# Side-chain swaps in a minibinder against HPr

A histidine that carries the phosphoryl group in bacterial sugar uptake is the signature residue of this target, the phosphocarrier protein HPr from Eubacteriales. The 83-residue minibinder discussed here sat against that histidine and a neighbouring hydrophobic helix. All structures and binding outcomes below were predicted by computation, not measured.

Target sequence: MYSKQITIQNKSGLHARPAADFVSQAGKFKSQIGIQRVGEESKADGKSIIMLLALGLAQGEEVILSADGEDEKEAVETLAEVLANCRT

Starting binder: SRLSFARDFLRGEPGVSPRTINAMMEVIEKNADRIIRAVRRNEGQDEIFMEVLDEVEEIVPDLPDPALRALALAFLEIQKELQ

Structure prediction before any mutation:
């Protein structure tokens, strides 16, 4: 398993488009993908738009992006950039 | 109806107007059989969720982030109640 802590930097709320883009990108990897707020035990499936939107991530929140699988490092590195530059 | 309990969960979320809650429930109930089938199959839930969201946006355009979260949380509760 490989993980990275990311701070959400998008200044404004967005519709589901950035979340859908993230989920689309996450689906390209074979690893299981997880996202959770720092300090919370509950992990959202990064390939599920429903679970991702249920997190309600806002600017300035810190999350842990994790992947478990054969492409786990590439998955985290790629998705971390998507998440840091996206609004989810 | 079988999914009417979702209204209470939508009302519990801050930042969602009554007009938006009513629009969401109208679309959820219109699609109830499809939602229930997807949940019971554990398949296609994201697809029906996005269709419901698109239909709600036709009624109430420019949904804010709290409304998007509320709809997603309602779908999670539907999954919990039917499984």
């Amino acid at each position: 398993m490989y993980s990275k802590q990311i701070t959400i930097q998008n200044k404004s709320g967005l519709h589901a488009r950035p979340a859908a883009d993230f989920v689309s990108q996450a689906g390209k990897f074979k690893s299981q993908i997880g996202i959770q707020r720092v300090g919370e035990e509950s992990k959202a499936d990064g390939k599920s738009i429903i679970m991702l939107l249920a997190l309600g991530l806002a600017q300035g929140e810190e999350v842990i992006l994790s992947a478990d699988g054969e492409d786990e490092k590439e998955a985290v590195e790629t998705l971390a950039e998507v998440l840091a530059n996206c609004r989810t | 109806s079988r999914l009417s309990f979702a209204r209470d969960f939508l009302r519990g979320e801050p930042g969602v107007s009554p007009r938006t809650i009513n629009a969401m429930m109208e679309v959820i109930e219109k699609n109830a059989d499809r939602i229930i089938r997807a949940v019971r199959r554990n398949e296609g839930q994201d697809e029906i969720f996005m269709e419901v969201l698109d239909e709600v946006e036709e009624i109430v355009p420019d949904l804010p982030d709290p409304a998007l979260r509320a709809l997603a949380l309602a779908f999670l509760e539907i999954q919990k109640e039917l499984q």

At the start, binder helix 3 met target I49, I50 and L53, while helix 4 reached from target H15 and A16 across to A54 and I50. Each variant was built on, and compared with, the best design up to that point, which I call the template.

## D62->N

Binder D62 sat in a loop with no lasting target contact. Once D62->N was in the sequence, predicted affinity was about unchanged, and the template stayed. The asparagine did not engage the target either, suggesting that the charge here mattered little.

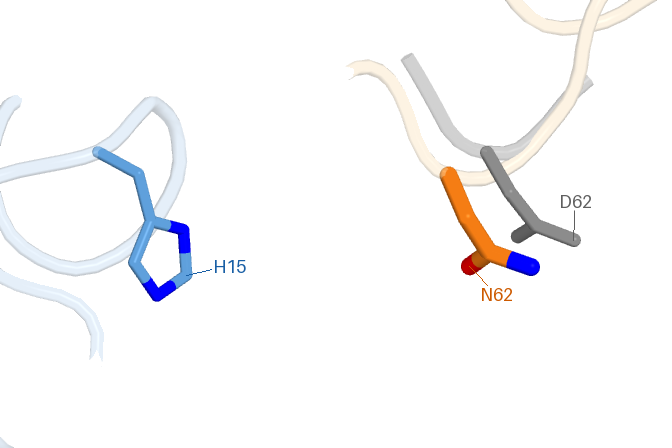
D62->N with target H15, showing the old side chain in gray, the new one in orange and the target in blue. Dashes in these pictures mark polar contacts in a single prediction; some don't hold up in repeat predictions, and the text doesn't count them.

## D46->H, L63->S and L73->V

Binder D46 in helix 3 rested on target I49 and hydrogen-bonded to its backbone. Loop residue L63 had no steady partner, and L73 in helix 4 touched target A54. The binder bearing D46->H, L63->S and L73->V was predicted to engage the target far less tightly than the template did.

The pose shifted: H46 lay against target A20, V23 and S24, V73 lost target A54, and the backbone hydrogen bonds from binder positions 46 and 69 disappeared. New contacts, including a salt bridge from binder D54 to target R17, apparently did not compensate. No single swap could be blamed.

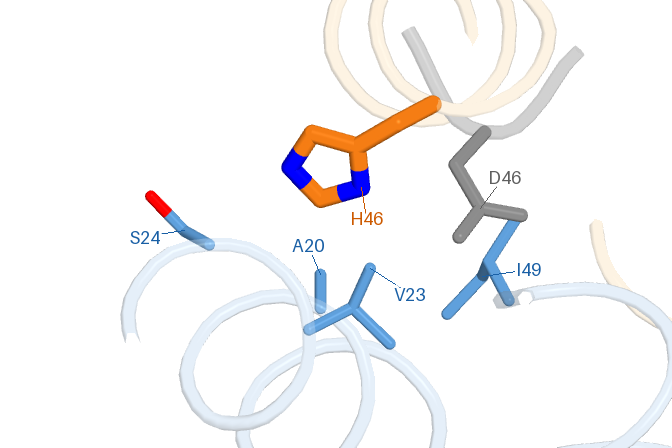
D46->H with target A20, V23, S24 and I49, the old binder laid onto the new pose.

## R69->Y

Binder R69 in helix 4 lay against target A54 and G56 and hydrogen-bonded to the A54 backbone, close to the like-charged target R37. Modelled binding strength for the R69->Y variant seemed lower than for the template.

Tyrosine covered target A54, L55 and G56 but lost the hydrogen bond, and binder A72 came off target I50. Arginine's bond was probably worth more than any relief from charge repulsion.

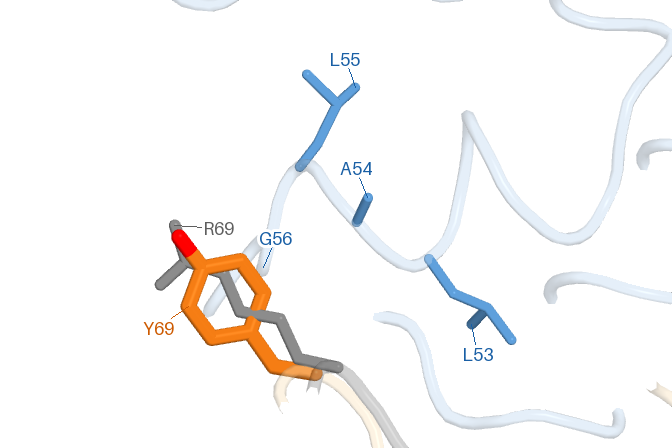
R69->Y beside target L53, A54, L55 and G56.

## D46->W, D65->L and A72->M

Binder D46 held the backbone of target I49. In helix 4, D65 grazed target G13, L14 and H15, and A72 nestled among target I50, L53 and A54. For D46->W, D65->L and A72->M together, computed binding was far lower.

No reliable pose emerged. Extra bulk at two closely fitted positions, 46 and 72, was a plausible cause, though the swaps were not separated.

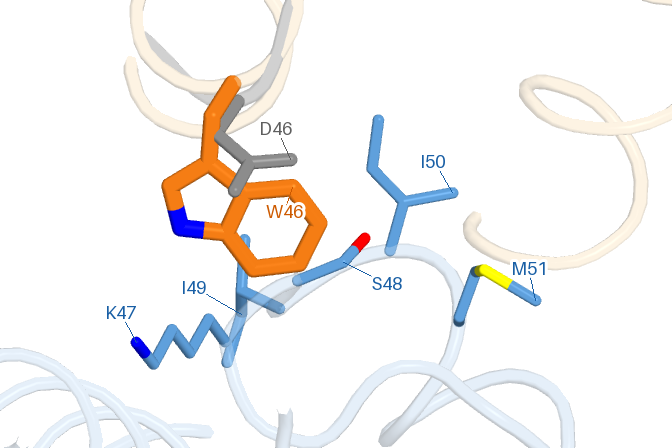
D46->W laid onto the earlier design's pose, with target K47 through M51.

## L68->F

Binder L68 in helix 4 leaned on target H15 and A16. The L68->F variant's affinity was estimated to be close to that of the template, and the swap was not kept. Phenylalanine touched the same residues, so this spot seemed to accept a larger hydrophobic group without rewarding it.

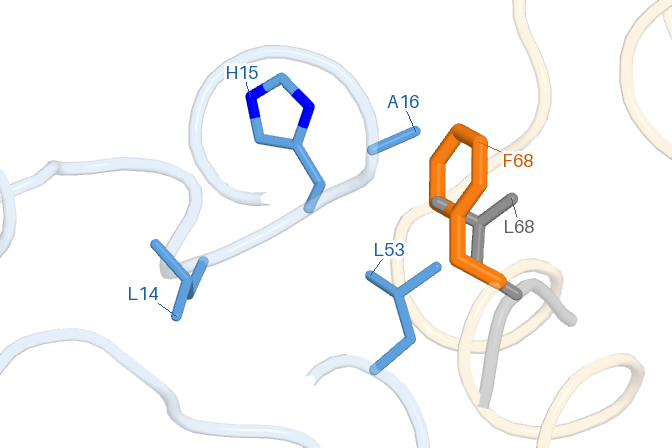
L68->F with target L14, H15, A16 and L53.

## D62->S

The binder's loop residue D62 still had no steady partner on the target. With D62->S in the sequence, predicted affinity was higher, and this variant became the template.

Serine made no lasting contact either, so the contacts did not explain the gain. Since asparagine had been neutral, charge removal alone was an unlikely reason.

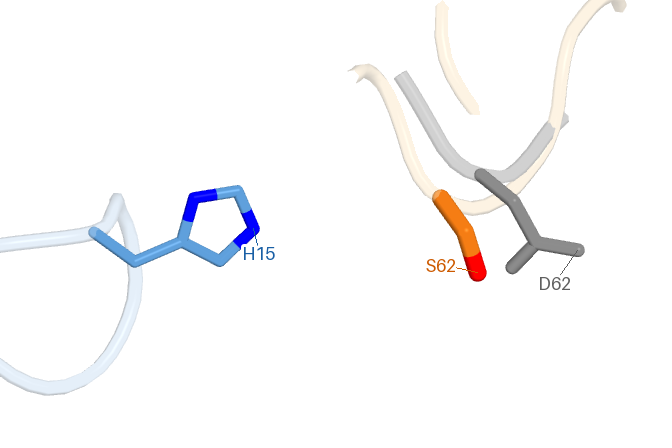
D62->S shown with target H15.

## A72->V

The methyl group of binder A72 sat among target I50, L53 and A54. The binder carrying A72->V was expected to hold the target far less tightly than the template did.

Valine kept target L53 and A54 but lost I50, and the pose moved, pulling binder L68 off target H15 and loosening binder R69 from target A54. There was probably too little room for a branched side chain, however well its hydrophobicity suited the patch.

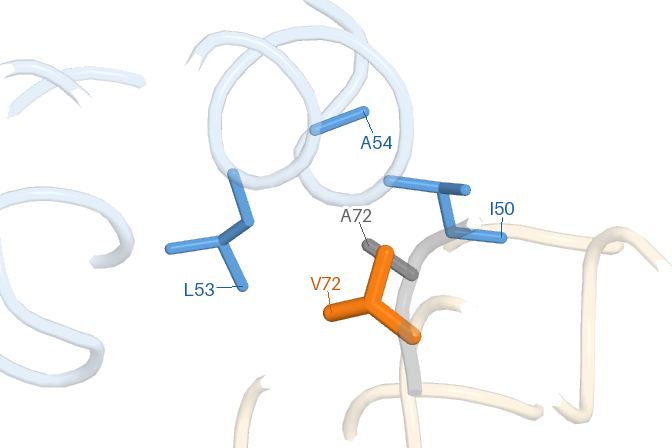
A72->V among target I50, L53 and A54.

## D46->Y, F49->Y and R69->V

Binder D46 and R69 supplied the hydrogen bonds to the target backbone, while F49 in helix 3 covered target I50 and L53. Predicted binding strength with D46->Y, F49->Y and R69->V appeared far lower than for the template.

The binder could not be placed with confidence. Replacing both hydrogen-bonding residues may have contributed, and the effect of the added hydroxyl at binder position 49 remained unknown.

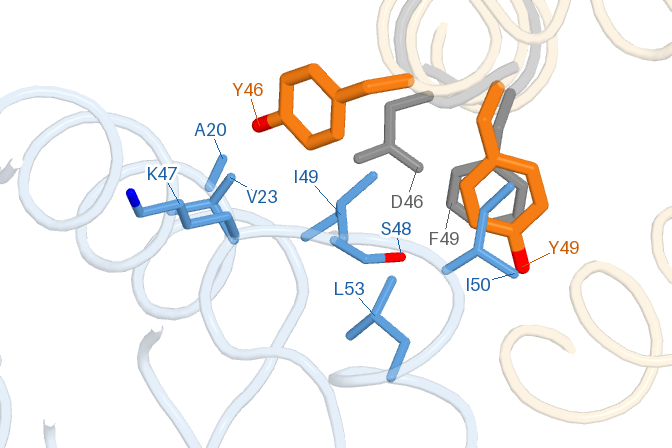
D46->Y and F49->Y laid onto the earlier design's pose, with target residues including V23, I49, I50 and L53.

## L73->F

Binder L73 in helix 4 touched target A54. For L73->F, modelled binding was lower than the template's. The ring still reached target A54, but binder R69 lost its contact with target G56, hinting that the larger group disturbed its neighbour one helical turn away.

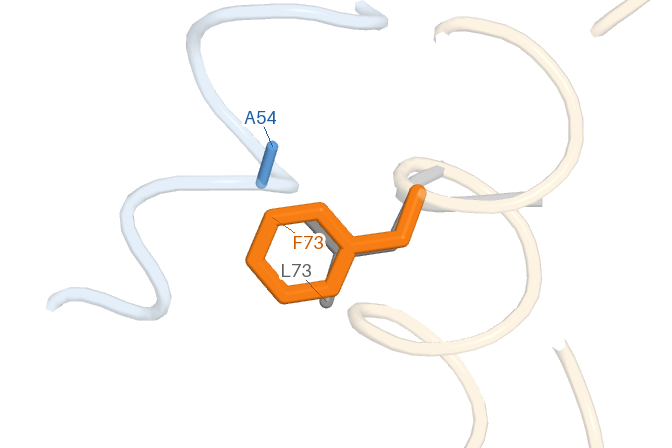
L73->F next to target A54.

## Q45->R, F49->Q and D65->E

Binder Q45 in helix 3 skimmed target I50, F49 covered target I50 and L53, and D65 brushed target S12 and H15. The affinity of the variant with Q45->R, F49->Q and D65->E was estimated to be far below that of the template.

There was no trustworthy pose to inspect. Putting a polar amide over two aliphatic target side chains was a likely cost, although the other swaps could have shared the blame.

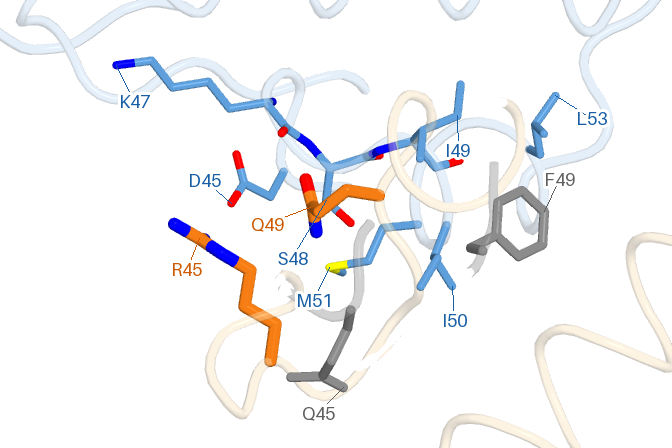
F49->Q and Q45->R laid onto the earlier design's pose, with target residues including K47, I49, I50 and L53.

## F49->L, D65->Y and A72->V

Binder F49 and A72 shared the patch around target I50 and L53, and D65 lay at the fringe, by target S12 and H15. Once F49->L, D65->Y and A72->V were in place, predicted affinity fell far below the template's.

The complex had no well-defined arrangement. A72->V had been very costly alone and might have accounted for this, so the result said little about the other two swaps.

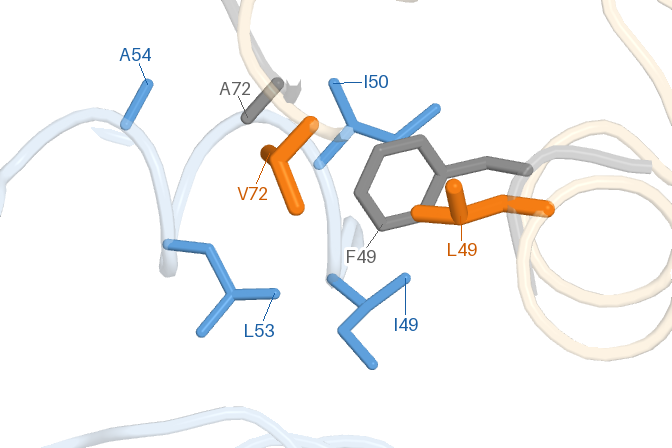
A72->V and F49->L with target I49, I50, L53 and A54.

## F49->R

The ring of binder F49 lay over target I50 and L53. The binder bearing F49->R was predicted to engage the target far less tightly than the template did.

This swap alone left no dependable pose. Burying a charge against aliphatic side chains is expensive, and the position probably needed a nonpolar surface.

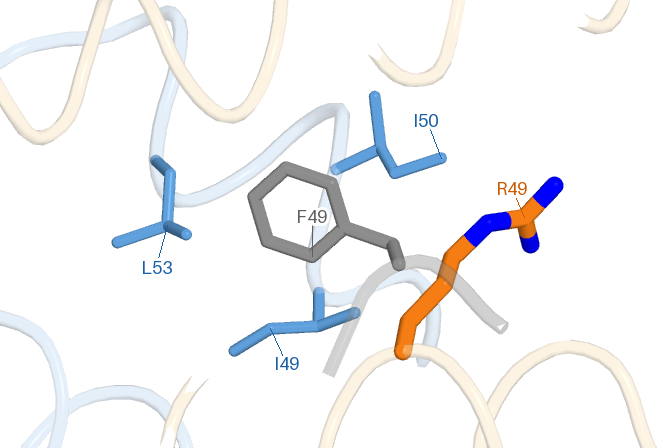
F49->R with target I49, I50 and L53.

## R69->E, F75->R and L76->G

Binder R69 bonded to the backbone of target A54, and further along helix 4, F75 and L76 both touched target I50. Computed binding strength with R69->E, F75->R and L76->G seemed far lower than for the template.

No convincing pose was found. Glutamate might have attracted target R37, but it cannot donate arginine's hydrogen bond. The other swaps removed hydrophobic partners of target I50, and glycine tends to weaken helices, so any of the three could have hurt.

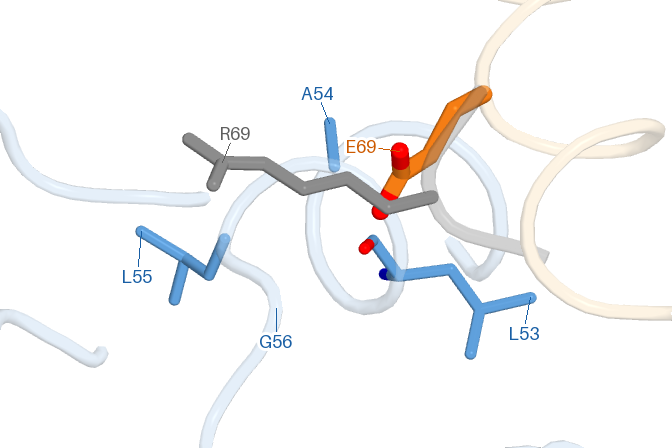
R69->E laid onto the earlier design's pose, with target L53 through G56.

## D46->N, P64->S and D65->L

Binder D46 bonded to the backbone of target I49, loop residue P64 had no steady contact, and D65 only brushed target S12 and H15. For D46->N, P64->S and D65->L, predicted binding was higher, and all three joined S62 in the template.

N46 stayed against target I49 and hydrogen-bonded to the backbones of both target K47 and I49, plausibly because an amide can donate as well as accept. L65 settled against target H15, G56 and A58, while S64 remained unengaged. Either set of new contacts could have helped, but no variant isolated them. D65->L had also appeared in a far weaker variant, where its companions may have masked any benefit.

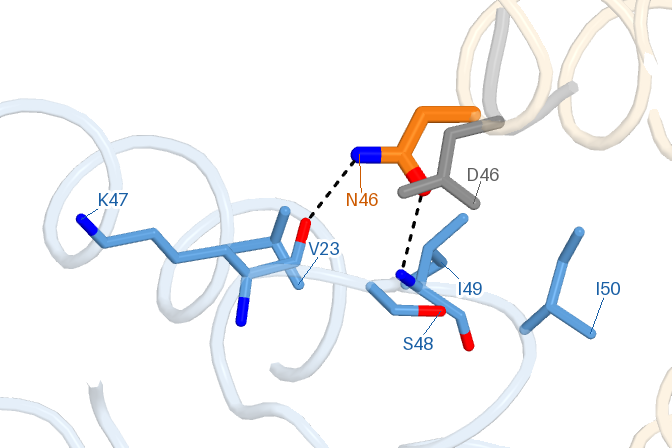
D46->N with target V23, K47, S48, I49 and I50.

## L65->A, L68->K and A74->V

In binder helix 4, L65 touched target H15, G56 and A58, L68 touched target H15 and A16, and A74 had no regular partner. With L65->A, L68->K and A74->V, affinity was estimated to be lower than the template's.

A65 lost its hold, K68 only grazed target A16, and V74 gained nothing. The likeliest reading was that losing the hydrophobic cover around target H15 hurt, with each swap's share unresolved.

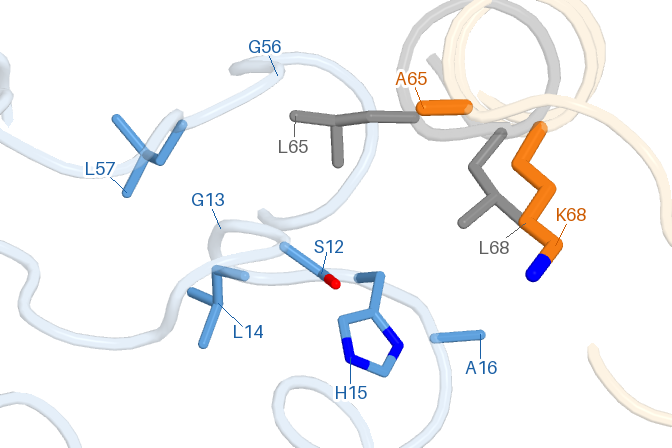
L65->A and L68->K with target S12 through A16, G56 and L57.

## I21->T

Binder I21 in helix 2 made no consistent target contact. Once I21->T was in the sequence, predicted affinity was roughly unchanged, and the template kept isoleucine. Threonine also stayed off the target, which probably explained the indifference. Binder R69 was no longer close to target R37, with no evident benefit.

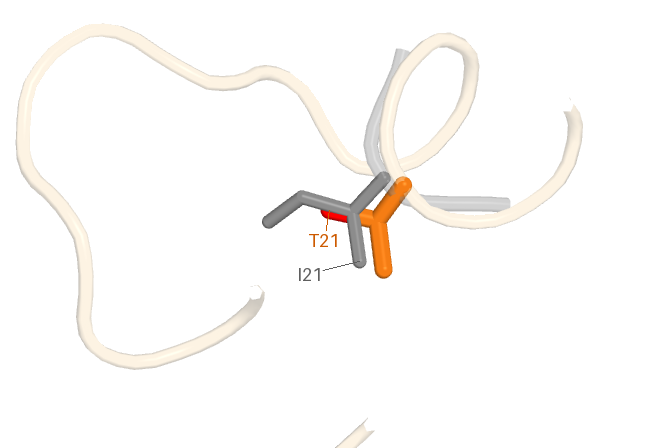
I21->T, with no target residue near enough to be drawn.

## R69->L

Binder R69 lay along target A54 and G56, bonded to the A54 backbone and near target R37. The binder bearing R69->L was modelled as engaging the target less tightly than the template did.

Leucine still touched target A54 and G56 but made no hydrogen bond. Binder L65 also lost target G56, and binder A72 lost target I50. As with tyrosine, this suggested that arginine's bond helped seat the rest of helix 4.

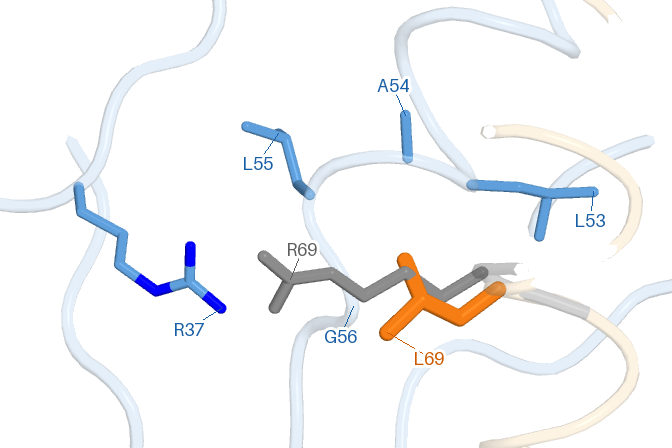
R69->L with target R37 and L53 through G56.

## The best design

The best design carried D46->N, D62->S, P64->S and D65->L. Its predicted binding was far better than that of the start, and its interface was modelled with confidence.

Final binder: SRLSFARDFLRGEPGVSPRTINAMMEVIEKNADRIIRAVRRNEGQNEIFMEVLDEVEEIVPSLSLPALRALALAFLEIQKELQ

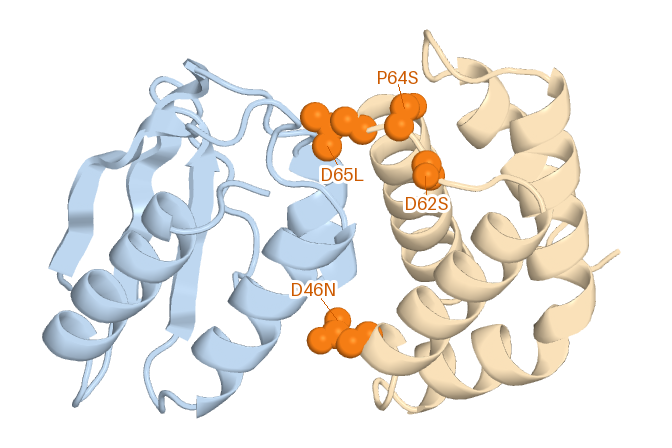
The whole final complex, with the target in pale blue, the binder in pale orange and side chains that differ from the start as orange spheres.

## What this target wants from a binder

The predictions favored a hydrophobic centre over target I49, I50, L53 and A54, supplied by binder F49, M50, A72, L73, F75 and L76. Single swaps supported phenylalanine over arginine at binder position 49, alanine over valine at 72, and leucine over phenylalanine at 73.

Around that centre, they favored hydrogen bonds to the target backbone, from a compact polar residue at binder position 46 (asparagine in the best design) and from arginine at 69, despite nearby target R37. Target H15 seemed best served by nonpolar neighbours, with leucine at binder position 65 and leucine or phenylalanine at 68. The evidence for N46 and L65 came only from combined swaps, and serine at 62 was favored for reasons the contacts did not show.

The changes to avoid, by these predictions, were charge in the hydrophobic centre, extra bulk at binder positions 72 and 73 (and possibly 46), and giving up the backbone hydrogen bond at 69 for nonpolar contact alone.